# Reviewing minibinder edits against a LuxR-type domain

The target is an HTH LuxR-type domain-containing protein from Bacteroidota.

Target sequence: MYTGRYWVHLNMHHIPFSAPSVIVFNQRELMILNMIAEGLTNKEIGEKVFSSKRTVDSIRISMLRKSKSRNTAALIACSFRLGILT

Starting binder sequence: SKEIAEKFKEAAKKLEDNADKEVEAVEKDDDDDDDDDDEDAKSYAKEAKDIKKSEKEILKEFEEEDG

Backbone model:
Amino acid sequence: MYTGRYWVHLNMHHIPFSAPSVIVFNQRELMILNMIAEGLTNKEIGEKVFSSKRTVDSIRISMLRKSKSRNTAALIACSFRLGILT
Amino acid sequence: SKEIAEKFKEAAKKLEDNADKEVEAVEKDDDDDDDDDDEDAKSYAKEAKDIKKSEKEILKEFEEEDG
């Protein structure tokens, strides 16, 4: 169920009939996701997005919950599967 | 999908290096960042182990999903 604003990656055009799961990350989450995949620390990410490392960690946890990922590695894997990361 | 597995492997290696660096920094310098250090240190150490384990499992899943 969509509430408010959301961004769905290009996978909406290629979703197979058996893939009902949709993950929506806003621009801030997408920026942080890309930086995590590059290996930046929470402190380094916070400097780039003008937030504390605590705030960055909170956003990371939010992305984990949205994607139902156990850890950051699973989050990155899911992101590659959906085409969010290339 | 083989290309995705390779890109994930590269990213996972960076995650492993970062997680190890975060654990080392916490253990080395307890006074700099001690607001919630007990919880942070446990979280970083667990994450590093989980990433190493999950990397192998996830790479296998990528290879199998193409079949």

All structures and binding outcomes here are predictions, with no affinity measurements behind them.

## D to M at position 40, E to D at position 47

Both edits sit in the binder's second helix. D40 has no stable contact, while E47 forms a salt bridge with target R60 and a hydrogen bond to target T72.

Predicted affinity is essentially unchanged, so the starting design remains the parent, the best design so far. M40 lies against target K53, R54 and D57. The shorter D47 keeps its predecessor's contacts and also bonds to the T72 backbone, without apparent benefit.

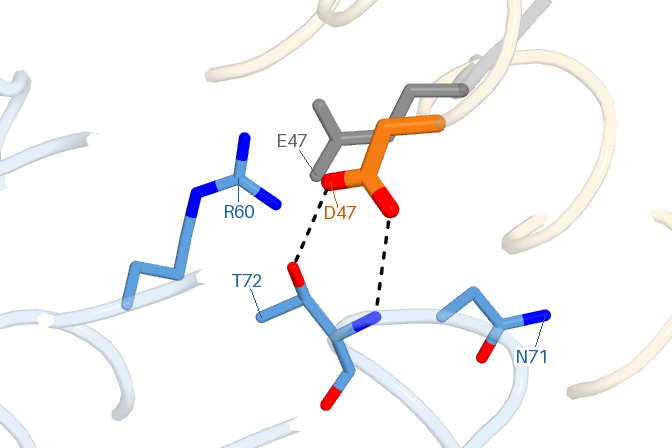
E to D at position 47 near target R60, N71 and T72, with the old side chain gray, the new one orange and target residues blue. These views use one predicted model apiece and draw its polar contacts as dashes; a bond that most other predictions lack is treated as absent in the text.

## A to I at position 11, N to S at position 18

In the first helix, A11 touches target F80 and N18 rests against target T41.

The mutant outperforms in silico and becomes the parent. I11 reaches target A37 and I76 as well as F80, plausibly filling hydrophobic space that alanine leaves empty. S18 hydrogen-bonds to the backbone of target G39 and L40. Either edit could supply the gain.

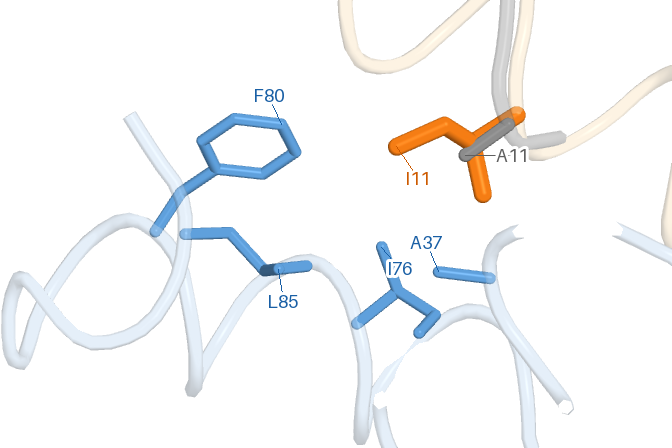
A to I at position 11, with target A37, I76, F80 and L85.

## K to W at position 7, E to S at position 22, E to D at position 57

K7 lies against target F80 and T86 and bonds to the T86 backbone. E22 touches target T41 and bonds to the backbone of target N42. Binder E57 has no lasting contact.

Predicted affinity decreases sharply, and the parent stands. The mutant has no reliable bound pose. Lost backbone hydrogen bonds or tryptophan's bulk could be responsible.

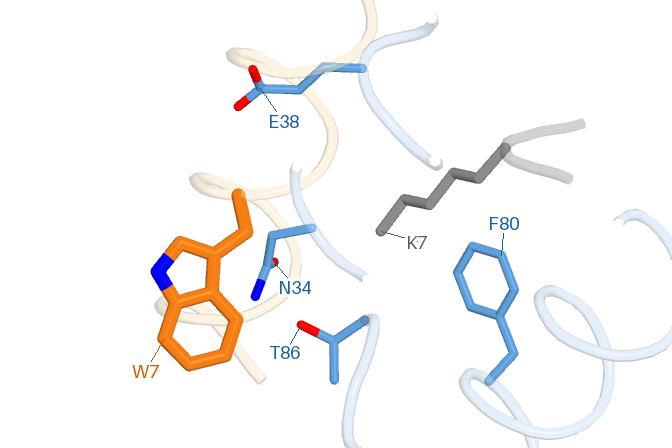
K to W at position 7, laid onto the parent's pose, with target N34, E38, F80 and T86.

## F to I at position 8, F to Q at position 62, E to Q at position 65

F8 sits on a hydrophobic patch of target A73, I76, A77 and F80. Near the binder's far end, F62 contacts target A77 and R81, and E65 pairs with R81's charge.

These edits are expected to reduce affinity greatly and are dropped. No dependable pose emerges. Removing both aromatic rings and a salt bridge probably strips too much from one region.

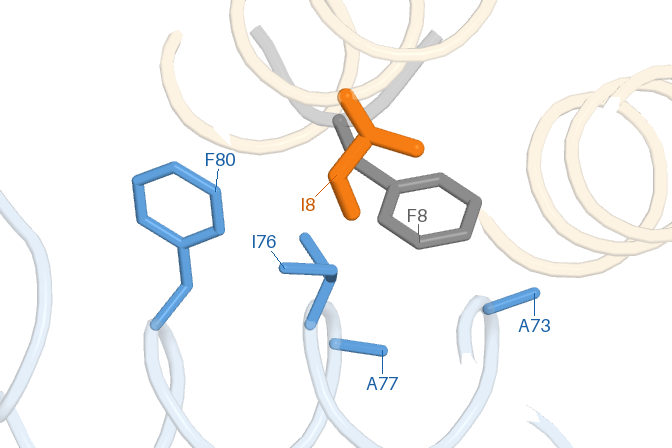
F to I at position 8, with target A73, I76, A77 and F80.

## D to M at position 40, S to R at position 43

In the current parent, D40 forms a salt bridge with target K53. S43, a helical turn away, makes no consistent contact.

Predicted affinity increases, and both edits carry forward. M40 rests on target R54 and D57, and R43 forms a salt bridge with D57. Binder D37 takes over K53 and binder Y44 bonds to target N42 and D57, though E47 loses target R60. Since M40 brought no gain in the first mutant, arginine's charge pairing is the likelier contributor.

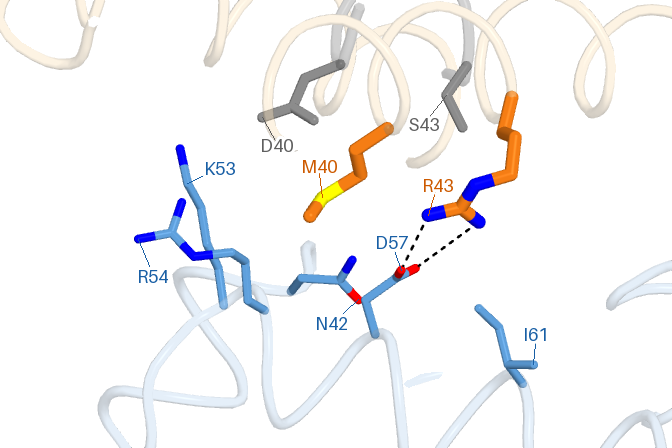
D to M at position 40 and S to R at position 43, with target N42, K53, R54, D57 and I61.

## D to N at position 37, S to D at position 54, L to A at position 59

Along the second helix, D37 pairs with target K53, S54 hydrogen-bonds to target N71, and L59 does not steadily touch the target.

This combination is expected to enhance affinity and becomes the parent. N37 holds K53 through a hydrogen bond, and A59 stays clear. D54 keeps N71 and adds a salt bridge to target R70, while binder D36 gains one with target R54. The added charge pairs may explain the result, but no edit is isolated.

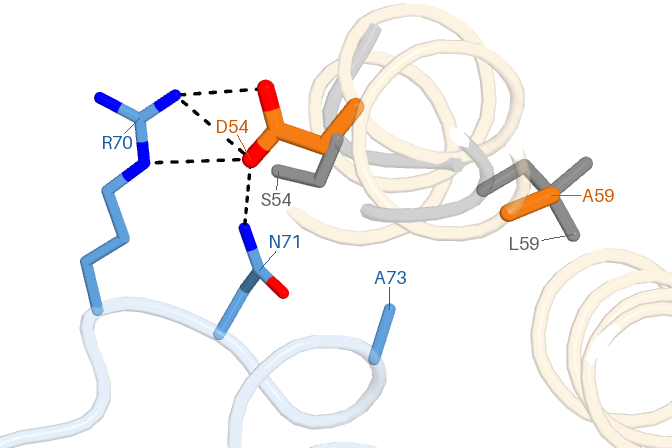
S to D at position 54 and L to A at position 59, with target R70, N71 and A73.

## L to V at position 15, F to L at position 62

L15 contacts target I36, T72 and A73, while F62 covers target A77, F80 and R81.

The mutant outperforms its parent in silico and replaces it. V15 retains I36 and T72, and L62 retains A77 and R81. Binder F8 now meets target F80, and binder I58 meets target A73 and A74. Smaller hydrophobic side chains may let these neighbors settle closer.

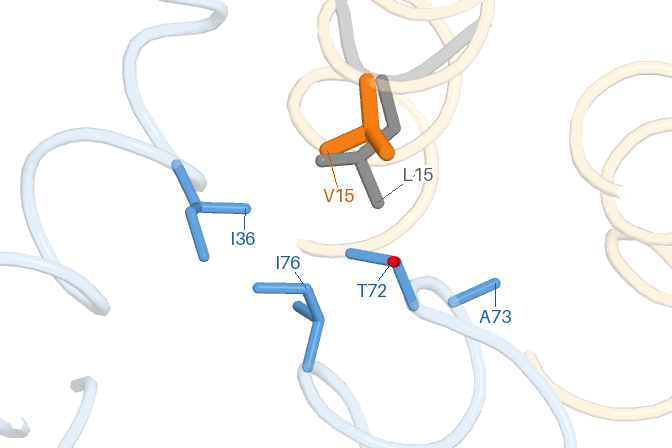
L to V at position 15, with target I36, T72, A73 and I76.

## Y to L at position 44, E to Q at position 61

Y44 hydrogen-bonds to target N42, D57 and R60. E61, late in the same helix, forms a salt bridge with target R81.

Predicted affinity decreases, so neither edit is kept. L44 only grazes N42 and D57, and Q61 scarcely reaches R81. Leucine lacks tyrosine's hydroxyl and glutamine lacks glutamate's charge, so either loss could matter.

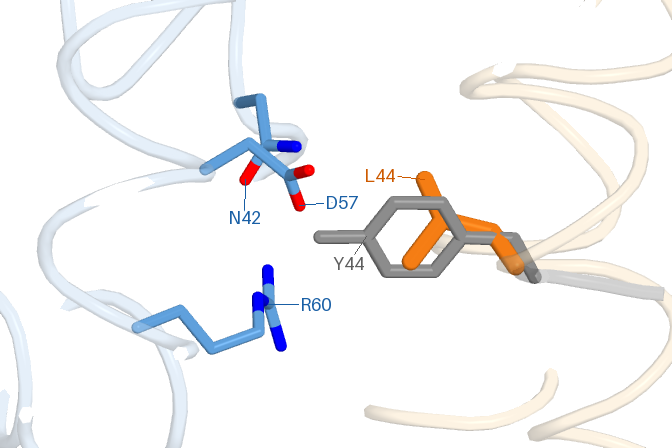
Y to L at position 44, with target N42, D57 and R60.

## F to R at position 8, E to F at position 47

F8 occupies the target's A73, I76, A77 and F80 patch. E47 lies against target N71 and T72, hydrogen-bonding to the latter, including its backbone.

The mutant underperforms badly in silico and is discarded. It cannot be placed with confidence. Both edits look chemically mismatched, putting a charge on a nonpolar surface and a ring where an acid accepts hydrogen bonds.

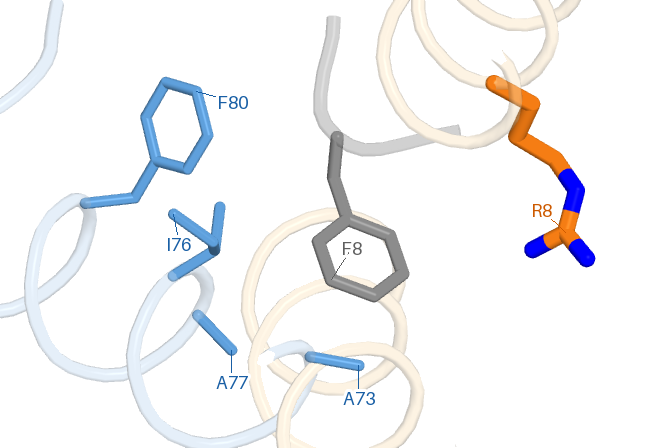
F to R at position 8, laid onto the parent's pose, with target A73, I76, A77 and F80.

## K to H at position 14, R to T at position 43

K14 rests against target E38, and R43 pairs with target D57.

The edits are expected to reduce affinity, and the parent stays. H14 still contacts E38, but T43 loses the salt bridge and merely brushes target R60. This fits the earlier suggestion that arginine helps here, although histidine may share the cost.

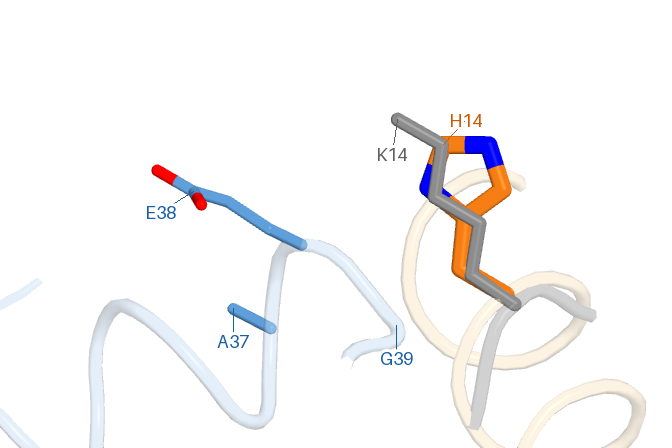
K to H at position 14, with target A37, E38 and G39.

## K to A at position 7, I to V at position 58

K7 contacts target F80 and T86, bonding to the T86 backbone. I58 sits against target A73 and A74.

A large decrease in predicted affinity rules this mutant out. A7 has no steady partner, and V58 instead touches target Y6, outside the usual site. Shortening both side chains may loosen the binder enough for it to reposition.

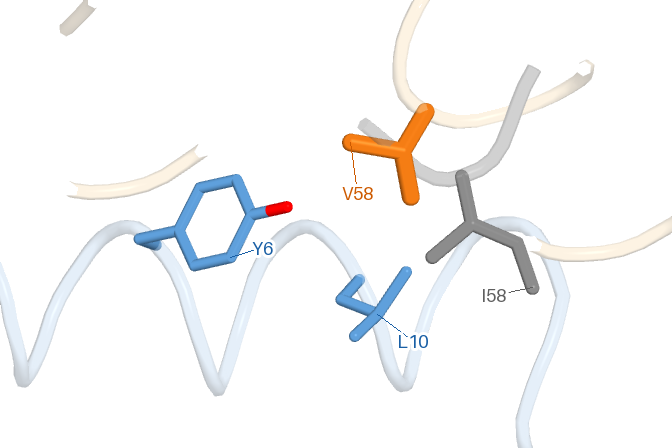
I to V at position 58, with the old binder laid onto the new pose beside target Y6 and L10.

## F to L at position 8, I to W at position 11, S to L at position 18

F8 and I11 share target I76 and F80, with F8 also covering A73 and A77 and I11 reaching A37. S18 sits against target G39.

Predicted affinity decreases steeply, and the parent is retained. No trustworthy pose is found. W11 and L18 may crowd the target, while L8 may cover the patch poorly. Every mutant lacking F8 fares badly, though each carries other edits.

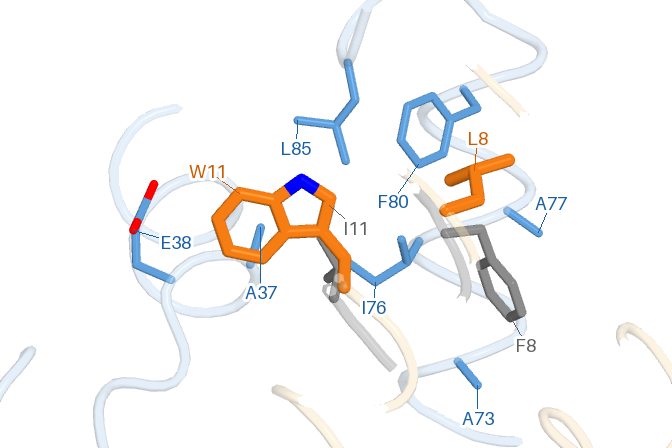
I to W at position 11 and F to L at position 8, laid onto the parent's pose, with target A37, E38, A73, I76, A77, F80 and L85.

## V to L at position 26, E to D at position 47

V26, late in the first helix, has no regular target contact. E47 touches target N71 and hydrogen-bonds to target T72.

Together these edits are expected to enhance affinity, and they define the new parent. D47 preserves the T72 bonds, and L26 just skims target K53. Binder K21 and E22 lose their packing on target T41, and binder D54 loses its salt bridge to target R70. The contacts do not explain the gain.

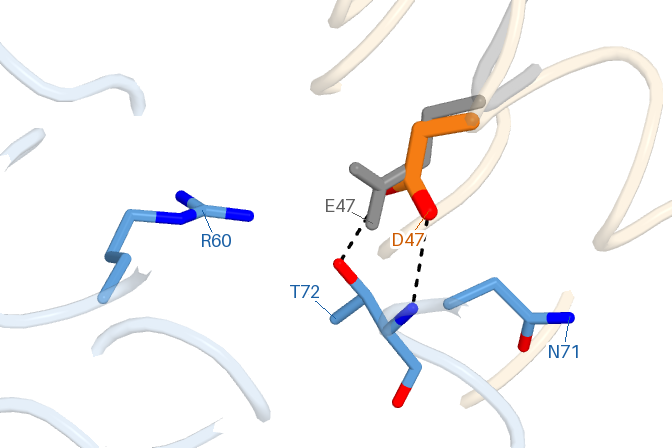
E to D at position 47, with target R60, N71 and T72.

## D to E at position 34, Y to L at position 44

Binder D34 has no steady partner. Y44 bonds to target N42 and D57 and lies against target R60.

The mutant performs about equally in silico, leaving the parent in place. E34 remains unengaged, and L44 only brushes N42. Binder K21 gains a salt bridge to target E44 and, with binder E22, returns to target T41, perhaps compensating. Tyrosine thus looks replaceable, hinting that the earlier L44 mutant suffered from losing E61.

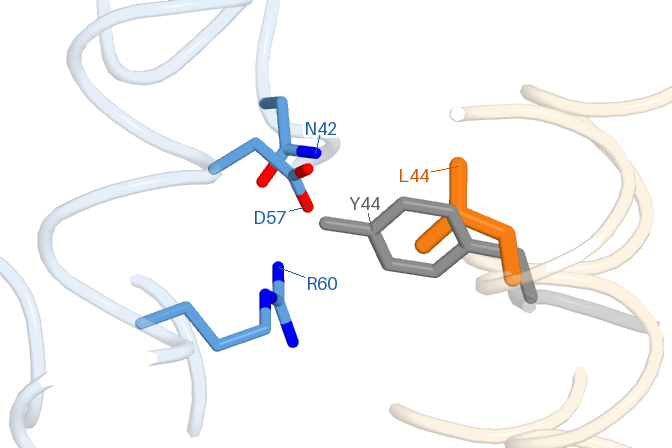
Y to L at position 44, with target N42, D57 and R60.

## K to R at position 21, D to S at position 50

K21 makes only glancing contact with target T41. In the second helix, D50 rests against target N71.

The pair is expected to reduce affinity severely and is not kept. The bound pose is uncertain. Serine may fit the N71 loop less well than aspartate, but this mutant cannot separate the edits.

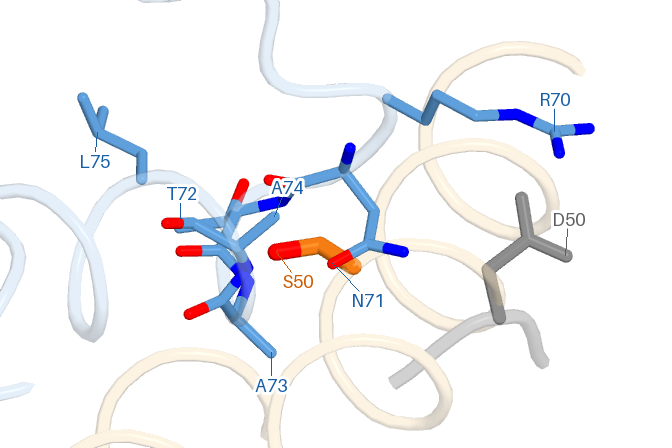
D to S at position 50, laid onto the parent's pose, with target R70, N71, T72, A73, A74 and L75.

## A to T at position 12, K to R at position 21

Both edits are in the first helix, where A12 has no stable contact and K21 grazes target T41.

Predicted affinity holds roughly level, so the parent continues. T12 reaches target A73. R21 lies on T41, bonds to the backbone of target G39 and pairs with target E44. Arginine's apparent tolerance here points to serine at position 50 as the previous mutant's problem.

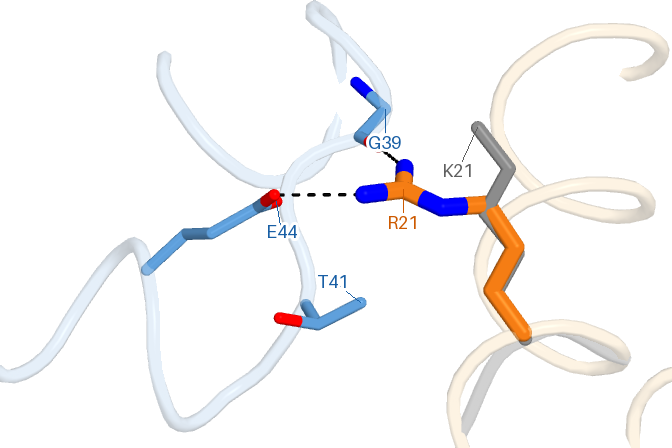
K to R at position 21, with target G39, T41 and E44.

## K to L at position 9, I to V at position 51

K9 does not consistently touch the target, while I51 sits against target A73.

This mutant underperforms by a wide margin in silico and is set aside. L9 stays unengaged and V51 contacts target N71 and A73, but the pose shifts: binder I4 loses target F80, and binder K7 loses target T86. I51 may help set the binder's angle, though an indirect effect of L9 is possible.

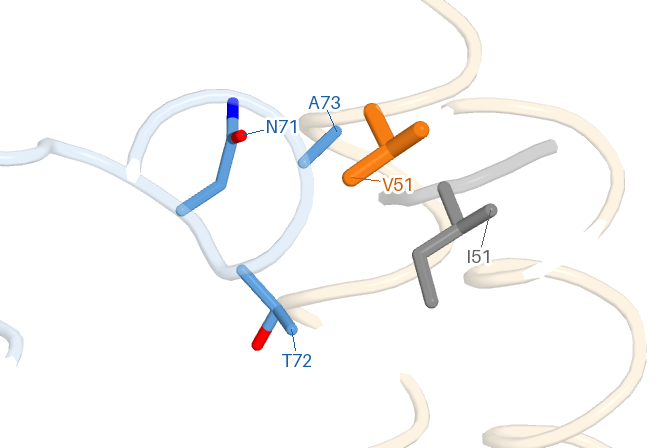
I to V at position 51, with target N71, T72 and A73.

## What this target wants from a binder

The best design is the parent that acquires L26 and D47. It also carries I11, V15, S18, N37, M40, R43, D54, A59 and L62. Its interface is modeled confidently, and its predicted affinity is far above the starting design's.

Final binder sequence: SKEIAEKFKEIAKKVEDSADKEVEALEKDDDDDDDDNDEMAKRYAKDAKDIKKDEKEIAKELEEEDG

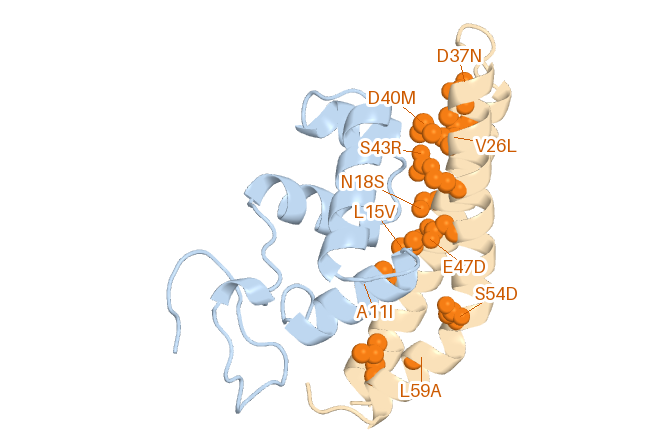
The final complex, with the target pale blue, the binder pale orange and side chains that differ from the start as orange spheres.

The predictions favor close hydrophobic packing on the target helix bearing A73, I76, A77 and F80. On the binder, that means phenylalanine at position 8 and isoleucine at 11, 51 and 58, with moderately sized nonpolar residues at 15 and 62. K7 completes this patch against target F80 and T86, and a small serine at 18 suits the target's G39 loop.

Around that core, the favored binder residues are polar: R43 for target D57, an acid at 47 for target T72, aspartates at 50 and 54 beside target N71, and glutamates at 61 and 65 for target R81. Positions 21 and 44 appear more forgiving.

Because edits come in groups, these preferences remain inferences. The predictions argue against replacing F8 or K7, adding great bulk at 11 or 18, trimming I51 or I58, shrinking D50, and removing the charges that face target D57 and R81.